Q: The target is a DUF427 domain-containing protein from bacteria, and what stands out at its binding site is an arginine on an exposed strand, with a leucine on one side and an alanine on the other. The binder is a nanobody. What are the two chains?

A: Residues are numbered straight along each chain as shown, not by an antibody scheme.
Target: MPRAIWNGRVIAESDDTVVVEGNHYFPRDAVRSEYLRASEKHTICVWKGRASYFSLQAEDERAEDAAWFYPKPFRPAARIGGRVAFGSGITIGE
Starting binder: QVQLVESGGGLVQVGGSLRLSCVVSGSFSSVYILGWYRQAPGKRREMVADILDDDYIYYAGSVKGRFTISRDNAKKTSYLQMNNVKPEDTGVYYCRLASRYDYWGQGTQVTVSS

Co-folded model of the target and the binder:
């Protein structure tokens, strides 16, 4: 079962991830909401669409813009719509 | 200081409807997650619905099609319309606003009776 681990904390866990370009995309339900914070960052991928971001926060530890999702992905990436992926500093364990 | 006050909880029959309200007071960022969470006895608090500042909405799979989150920016109020309620919807419902900081309401009890 894939787990996203940040600073020794399991922040997401699911058997239902989609892997795209080496990134595990977790269902939103599988993400521990207490760690998520709003972000204004966006990026554009030519085939996935426009990504929106969350930052991670736990106590005094913070990872700016360390999570992303595609709210309205382009058709080739429809399977990851709304799912959350994690960047560097977050490890995926099994 | 941001404060969140939930209201509208109570007893509801299976298959019935209930509307929860959350009034947000204080100054907060225009970039936020505003949502409803619930906790049943002996279980972890779980997301029910989030609405982001750009109006993107998440629903938990267990409530999709039955619950609707909305907000009224003029009244600084979030709503959770609960339709076709089931016994598993019983729990304490919390309003949450997450920007850089994380703010939670005190919770309102919803009890679904048969």
């Amino acid at each position: 079962m894939p787990r996203a681990i940040w600073n020794g904390r399991v922040i997401a866990e699911s058997d239902d991830t989609v892997v795209v370009e080496g990134n595990h995309y977790f269902p939103r339900d599988a993400v521990r909401s207490e760690y998520l914070r709003a972000s204004e960052k966006h990026t554009i991928c030519v085939w996935k669409g426009r990504a929106s971001y969350f930052s991670l926060q736990a106590e005094d530890e913070r990872a700016e813009d360390a999570a992303w999702f595609y709210p309205k992905p382009f058709r080739p990436a429809a399977r990851i719509g709304g799912r959350v992926a994690f960047g560097s500093g977050i490890t995926i364990g099994e | 200081q941001v404060q969140l006050v939930e209201s509208g909880g109570g007893l509801v029959q299976v298959g019935g409807s209930l509307r929860l309200s959350c009034v947000v007071s204080g100054s907060f960022s225009s970039v936020y997650i505003l949502g409803w969470y619930r906790q049943a006895p002996g279980k972890r608090r779980e997301m029910v619905a989030d609405i982001l500042d750009d109006d993107y909405i998440y629903y938990a799979g267990s409530v999709k099609g039955r619950f609707t989150i909305s907000r009224d920016n003029a009244k600084k109020t979030s709503y959770l319309q609960m339709n076709n309620v089931k016994p598993e919807d019983t729990g304490v419902y919390y309003c949450r606003l997450a920007s850089r900081y994380d703010y939670w309401g005190q919770g309102t009890q919803v009890t679904v009776s048969s």

Q: Where does the binder meet that arginine?

A: The arginine is the target's R37, and the binder's D102, in CDR3, forms a salt bridge with it. Nearby, the binder's R100 pairs with the target's E64, and D50 in CDR2 pairs with the target's R28. Both the structures and the effects described here are computed, judged at the modelled interface, and nothing has been measured. The starting binder is the first template, and each design is compared with the template of the moment.

Q: So if I introduce Y58V/R100G, does binding go down?

A: Yes, predicted binding drops sharply, and the template stays. Y58, in CDR2, lies against the target's R28, F69 and G82, and its side chain hydrogen-bonds to G82's backbone. V58 keeps only the R28 contact. In CDR3, R100 rests on R62 and pairs with E64, whereas G100 has no side chain to do either. Losing that charge pair probably hurts, but the two replacements aren't separated.

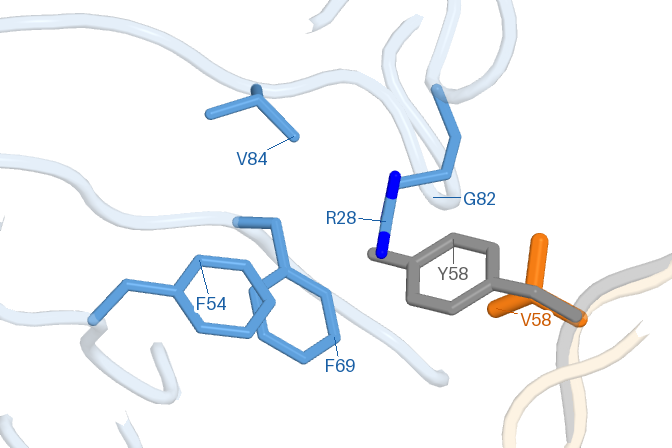
Close-up of Y58V with the target's R28, F54, F69, G82 and V84; the old side chain is gray, the new one orange and the target's residues blue. Each close-up shows one of several predicted models, with close polar atoms joined by dashes; some don't hold up in repeat predictions, and the text doesn't count them.

Q: If I33T/Y101F were adopted, would it be worth keeping for binding purposes?

A: Not especially; predicted binding barely changes, so the template stays. I33, in CDR1, sits against the target's R37, A38 and F54, while the smaller T33 only brushes A38. Y101, in CDR3, merely grazes R37, and F101 does the same. The contacts lost at 33 would suggest a penalty, and they don't explain why none appears.

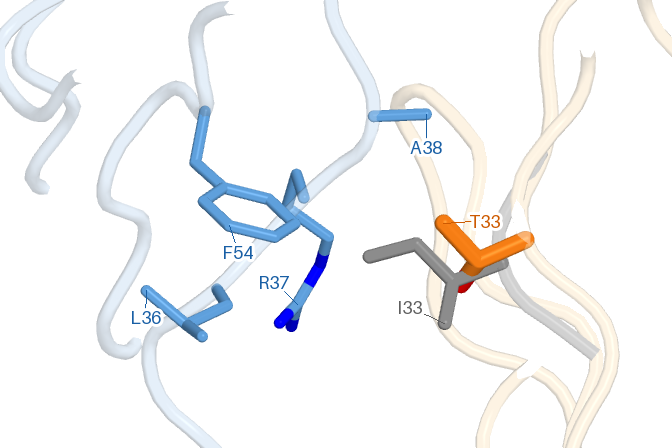
Close-up of I33T with the target's L36, R37, A38 and F54.

Q: Would Y56L/R96Y hurt how this binder sticks to the target?

A: Yes, it's predicted to hurt badly, and the template is unchanged. In CDR2, Y56 covers the target's F69 and P71; L56 stays on F69 and adds R28 and F54. In CDR3, R96 hydrogen-bonds through its side chain to the backbone of S33 and L36, and Y96 makes only light contact there. V31 also loses its hold on A38 and S39. The lost R96 hydrogen bonds are the likelier cause, though this design can't isolate them.

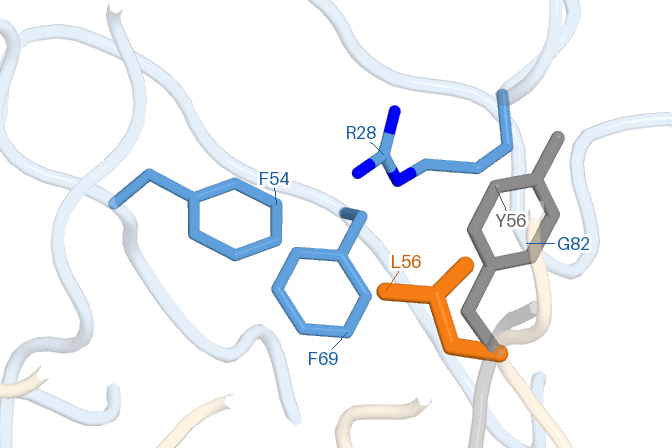
Close-up of Y56L with the target's R28, F54, F69 and G82, the old binder laid onto the new pose.

Q: How's binding affected by Y58N/Y101D?

A: It isn't, really; the prediction is about level, and the template stays. N58 keeps the contact with the target's R28 but gives up F69, G82 and the hydrogen bond to G82's backbone. D101, like Y101, only skims R37. Elsewhere, I33 reaches L36 and R96 hydrogen-bonds to E34's backbone, which may offset the losses.

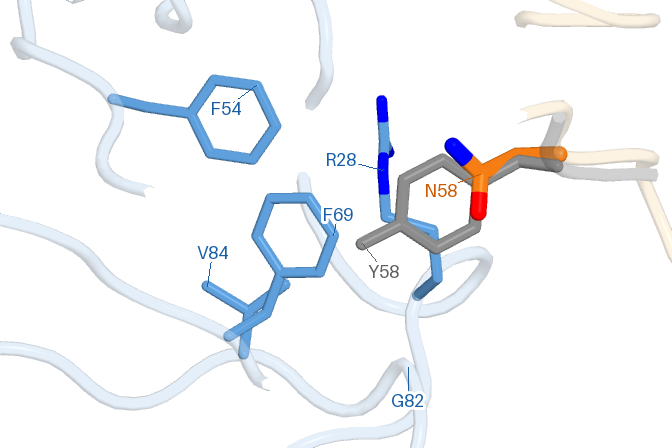
Close-up of Y58N with the target's R28, F54, F69, G82 and V84.

Q: If Y56T/A98V went into the binder, would the complex with the target be more or less stable?

A: Much less stable, by prediction, so the template stays. The model finds no placement of this binder that it trusts, so there are no new contacts to read. In the template, Y56 covers the target's F69 and P71, and A98, in CDR3, lightly touches L36, R37 and A38. Threonine is probably too small to replace tyrosine's cover over F69, but A98V may share the blame.

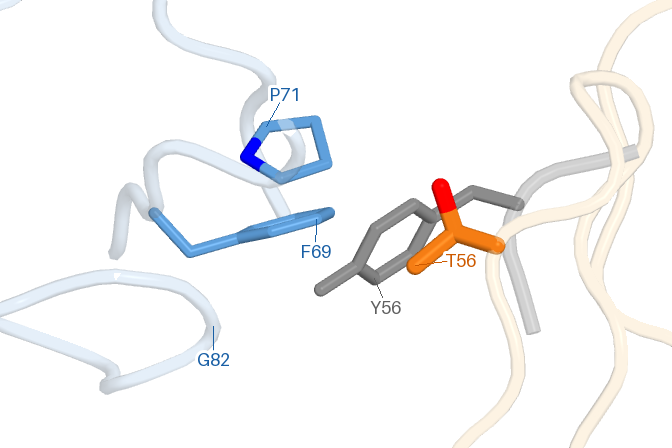
Close-up of Y56T with the target's F69, P71 and G82.

Q: So if I introduce Y56F/Y59D, does binding go down?

A: No, predicted binding holds steady, and the template stays. F56 keeps the contacts with the target's F69 and P71, so tyrosine's hydroxyl seems dispensable there. Y59, also in CDR2, sits lightly beside D29, and so does D59, with no visible penalty for placing two acids near each other.

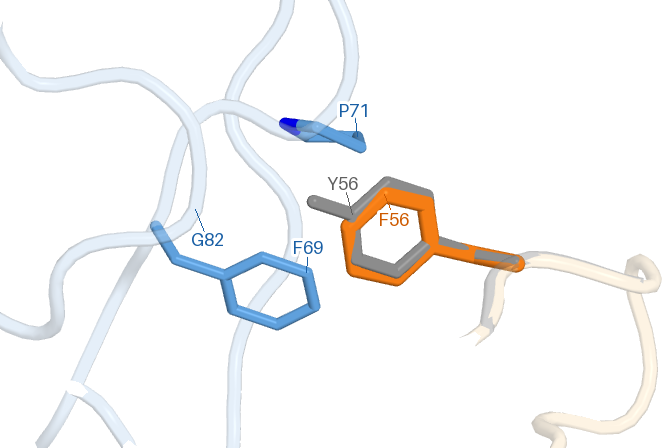
Close-up of Y56F with the target's F69, P71 and G82.

Q: If Y58L/Y101S were adopted, would it be worth keeping for binding purposes?

A: No, predicted binding declines with it, and the template stays. L58 still touches the target's R28 and G82 but loses F69 and the hydrogen bond to G82's backbone. S101 grazes R37 just as Y101 does. Y56 gains a hydrogen bond to P71's backbone, evidently not enough to compensate. Leucine's lack of any polar group is a plausible reason, since N58 also loses that hydrogen bond yet holds level.

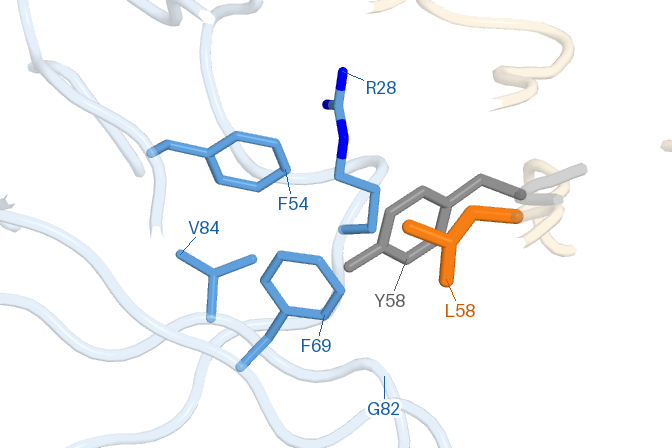
Close-up of Y58L with the target's R28, F54, F69, G82 and V84.

Q: Would I33L/Y58D hurt how this binder sticks to the target?

A: Yes, a large loss is predicted, and the template stays. The model commits to no arrangement of the two proteins, so the new contacts are unknown. What is at stake is I33's contact with the target's R37, A38 and F54, and Y58's with R28, F69 and G82. A charged aspartate is a poor stand-in for an aromatic ring against F69, which may matter more than the mild swap of isoleucine for leucine. That remains a guess.

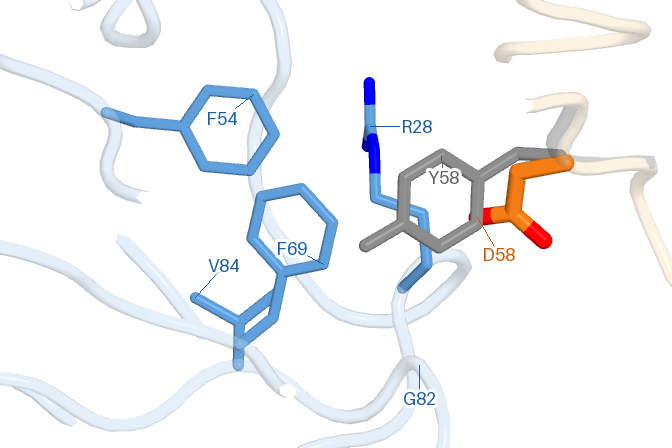
Close-up of Y58D with the target's R28, F54, F69, G82 and V84, the variant laid onto the earlier design's pose.

Q: How's binding affected by Y58R/S99K?

A: Negatively, and by a wide margin in the prediction; the template stays. Again no reliable docked structure emerges. R58 would bring a positive charge to the place where Y58 meets the target's R28, and that repulsion is a likely problem. S99, in CDR3, pairs backbone to backbone with A38. Whether K99 disturbs that pairing can't be told from this design.

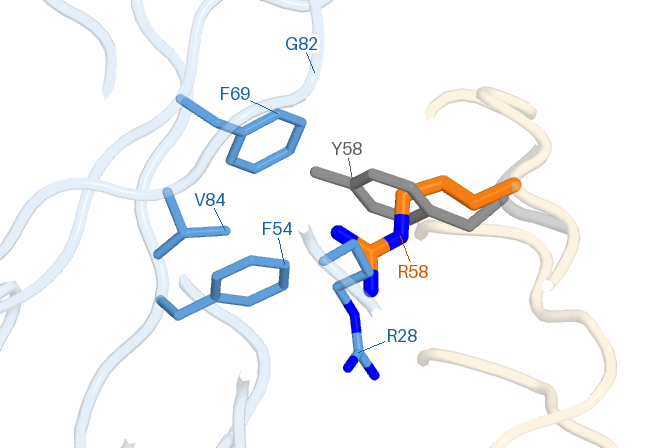
Close-up of Y58R with the target's R28, F54, F69, G82 and V84, the variant laid onto the earlier design's pose.

Q: If I33F/S99T went into the binder, would the complex with the target be more or less stable?

A: More stable, by prediction, so this design becomes the template. F33 keeps I33's contacts with the target's R37, A38 and F54 and adds L36. T99 preserves the backbone pairing with A38. The larger aromatic side chain may help by covering more of the strand, but S99T came with it and could contribute.

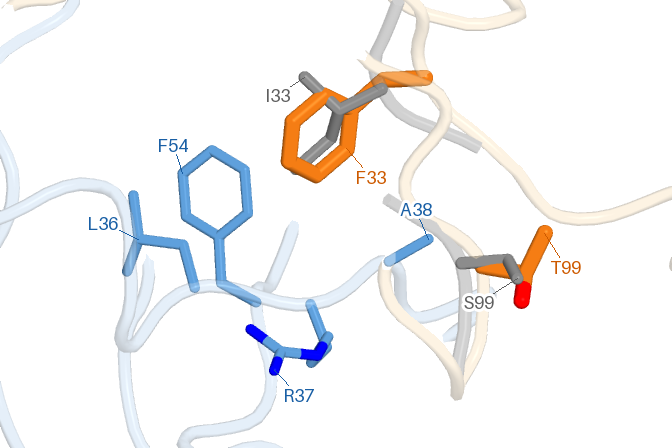
Close-up of I33F/S99T with the target's L36, R37, A38 and F54.

Q: The template now carries F33 and T99. So if I introduce R100L/D102N, does binding go down?

A: Yes, steeply, according to the prediction, and the template stays. L100 still lies against the target's R62 but can't pair with E64. N102 still touches R37 but no longer forms the salt bridge. Both replacements keep some contact and lose a charge, so the missing charge pairs are the likely cause, without showing which matters more.

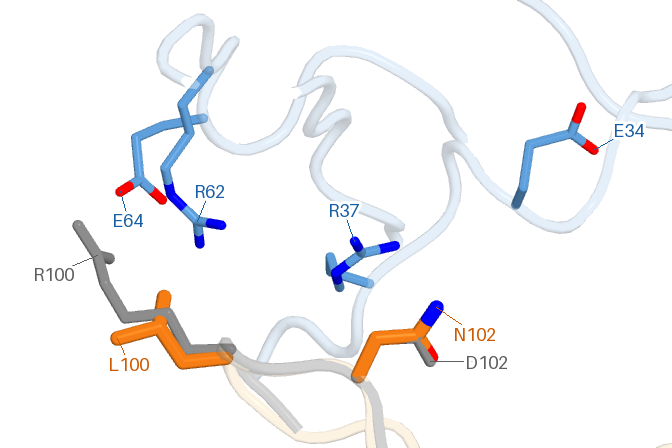
Close-up of R100L/D102N with the target's E34, R37, R62 and E64.

Q: If D50S/D102N were adopted, would it be worth keeping for binding purposes?

A: No, predicted binding falls far, and the template stays. D50 forms a salt bridge with the target's R28, and D102 forms one with R37. Serine and asparagine are neutral, so neither could restore those pairs. The model gives no dependable pose, which fits losing two charge anchors at once but leaves their separate shares unknown.

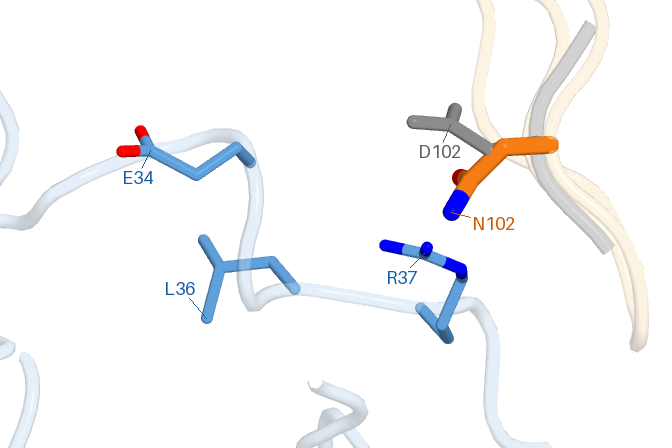
Close-up of D102N with the target's E34, L36 and R37, the variant laid onto the earlier design's pose.

Q: Would V31A/F33I hurt how this binder sticks to the target?

A: No, likely no real effect, so the template keeps V31 and F33. V31, in CDR1, touches the target's A38, S39 and E40; the smaller A31 keeps only E40. I33 gives up F33's contact with L36 but stays on R37, A38 and F54. These edge contacts seem to carry little weight, at least when changed together.

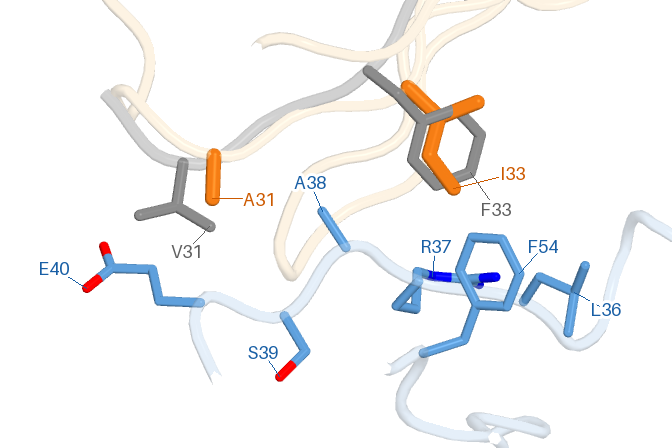
Close-up of V31A/F33I with the target's L36, R37, A38, S39, E40 and F54.

Q: How's binding affected by Y56L/Y58S?

A: Positively, in the prediction, and this design becomes the template. L56 leaves the target's P71 but touches R28, F54, F69 and G82. S58 stays by R28 and hydrogen-bonds to D29, in place of Y58's bond to G82's backbone. D50 also gains a hydrogen bond to S33, while V31 loses A38 and S39. A small polar side chain plausibly suits the spot between R28 and D29, but leucine arrived with it, so the credit is shared.

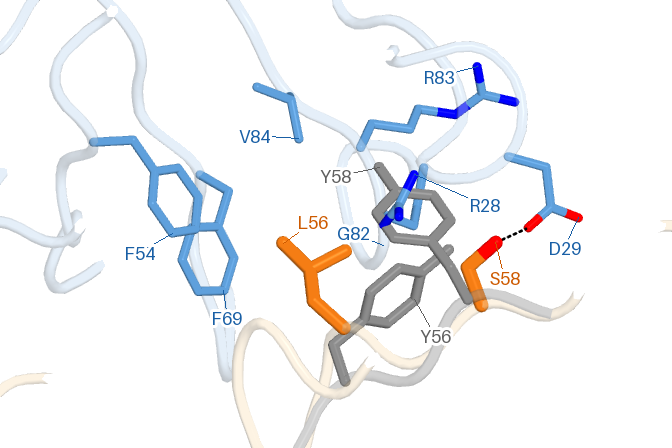
Close-up of Y56L/Y58S with the target's R28, D29, F54, F69, G82, R83 and V84, the old binder laid onto the new pose.

Q: With L56 and S58 added to the template, if F33H/L52I went in, would the complex with the target be more or less stable?

A: Far less stable, by prediction, and the template stays. H33 keeps the target's A38 and F54 but loses L36 and R37. L52, in CDR2, touches R28, S33 and F54, and I52 keeps only F54. D53 also leaves F69, D55 leaves P71 and L56 leaves F54. This broad loss of contact is the likely reason. Histidine's polarity alone is a weak explanation, since T33 held level in the starting binder.

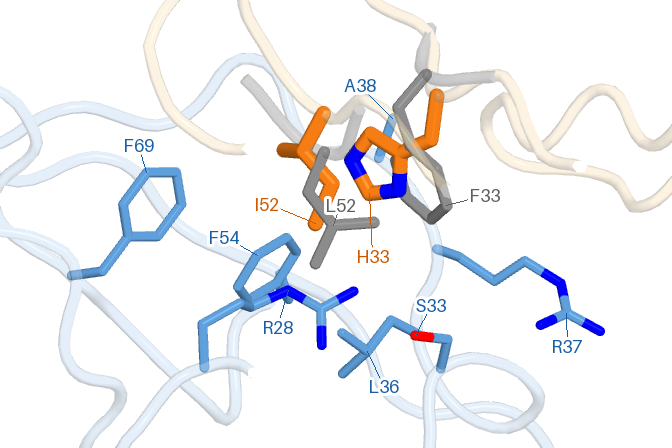
Close-up of F33H/L52I with the target's R28, S33, L36, R37, A38, F54 and F69.

Q: So if I introduce L56I/I57E, does binding go down?

A: Yes, predicted binding drops, though not drastically, and the template stays. I56 holds the target's F69 and picks up P71 but loses R28, F54 and G82. I57, in CDR2, barely meets R28, and E57 sits just as loosely near D29. Isoleucine is as greasy as leucine but differently shaped, which may explain the poorer fit. E57's negative charge near D29 could also count against it.

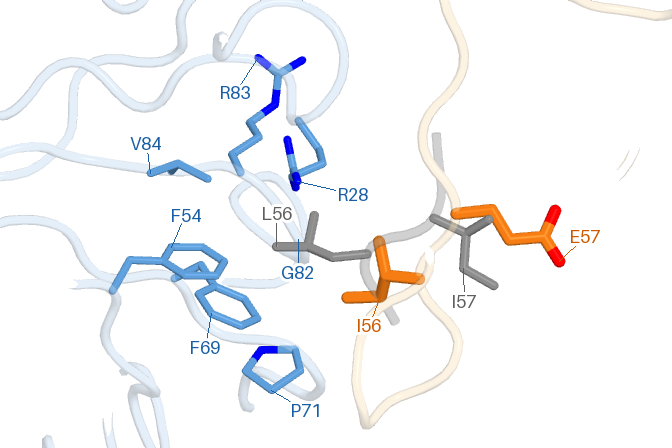
Close-up of L56I/I57E with the target's R28, F54, F69, P71, G82, R83 and V84.

Q: If D53R/Y101V were adopted, would it be worth keeping for binding purposes?

A: No, predicted binding declines with it, and the template stays. D53, in CDR2, touches only the target's F69. R53 does far more: it hydrogen-bonds to H42 and to S39's backbone and lies against S52, F54 and F69. But D55 loses its salt bridge with K72, and L52 loses S33. Adding positive charge opposite a target site rich in arginine may be costly. V101 still just grazes R37.

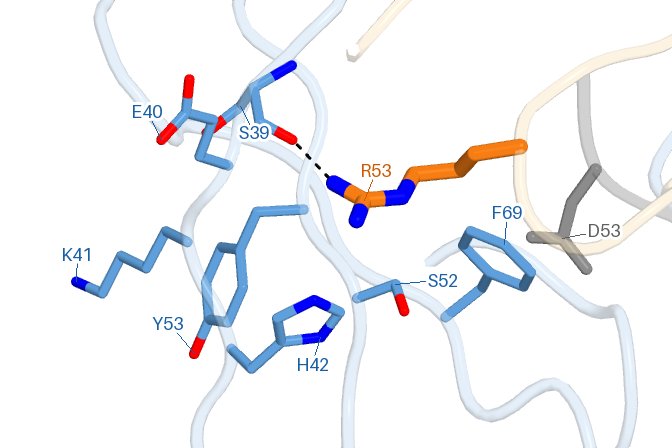
Close-up of D53R with the target's S39, E40, K41, H42, S52, Y53 and F69.

Q: Would F33I/L52T hurt how this binder sticks to the target?

A: No, it should help, by prediction, and this design becomes the template. I33 touches the target's L36, R37 and F54, and T52 keeps only F54. D55 loses P71 and its salt bridge with K72. In return, S29 hydrogen-bonds to E40 and D54 to S52. Those new hydrogen bonds may outweigh the losses, but the contacts don't settle it, and the two replacements aren't separated.

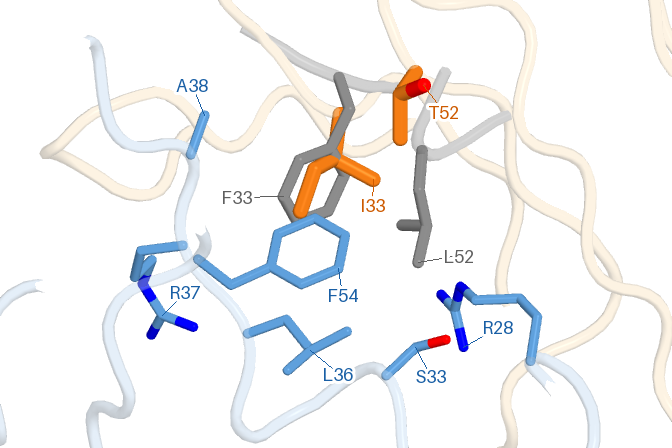
Close-up of F33I/L52T with the target's R28, S33, L36, R37, A38 and F54.

Q: The template now has I33 and T52. How's binding affected by S29N/Y59I?

A: It isn't, really; the prediction is about level, and the template stays. N29, in CDR1, keeps S29's hydrogen bond to the target's E40 and lies a little closer against it. I59 keeps the hydrogen bond to D29, which comes from the binder's backbone, so a change of side chain there would be expected to matter little.

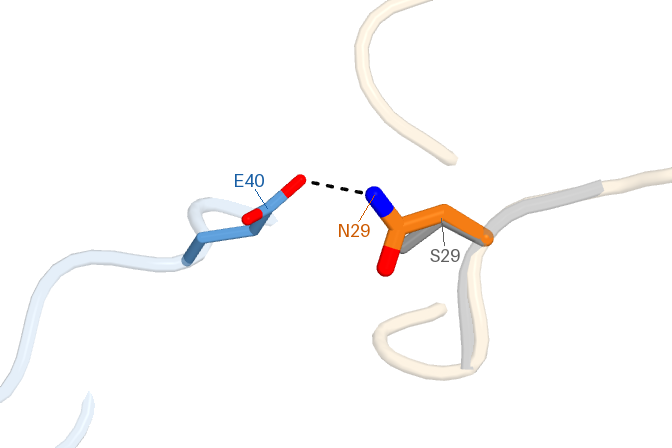
Close-up of S29N with the target's E40.

Q: Which design is best overall, then?

A: The template with I33 and T52. It differs from the starting binder by L52T, Y56L, Y58S and S99T, with position 33 back to isoleucine, and it is predicted to bind far better than the start.
Best design: QVQLVESGGGLVQVGGSLRLSCVVSGSFSSVYILGWYRQAPGKRREMVADITDDDLISYAGSVKGRFTISRDNAKKTSYLQMNNVKPEDTGVYYCRLATRYDYWGQGTQVTVSS

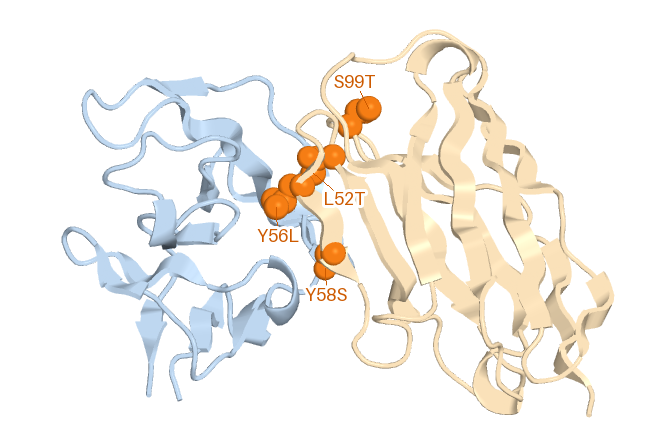
The whole final complex, with the target pale blue, the binder pale orange and the side chains that differ from the start shown as orange spheres.

Q: What does this target want from a binder?

A: The predictions favor opposite charges first. Keep an acid at D102 for the target's R37 and at D50 for R28, and keep R100 for E64. Every design that neutralizes any of these falls far, though always with another replacement alongside. R96 also looks worth keeping for its hydrogen bonds to the backbone of S33 and L36, on the evidence of one paired design.

In CDR2, position 56 wants a greasy side chain over F69. Tyrosine and phenylalanine look equivalent, and leucine appears in the best design. Isoleucine and threonine do worse in their pairings. Position 58, near R28 and D29, favors small, uncharged polar side chains: serine is in the best design and asparagine holds level, while valine, leucine, aspartate and arginine all come with losses. At 52, threonine is favored over leucine and isoleucine does poorly, but position 33 changed both times.

Position 33 is forgiving. Isoleucine and phenylalanine both work against the strand and F54, and threonine holds level; histidine and leucine appear only in designs that fall far, each with a suspect partner. Position 99 mainly needs its backbone pairing with A38, which threonine keeps. Positions 29 and 59 tolerate the changes tried, so they offer little to gain.

What to avoid is extra positive charge facing the arginines, as at 58 or 53, and judging a design by how much it touches: R53 gains many contacts and is still predicted to bind less well.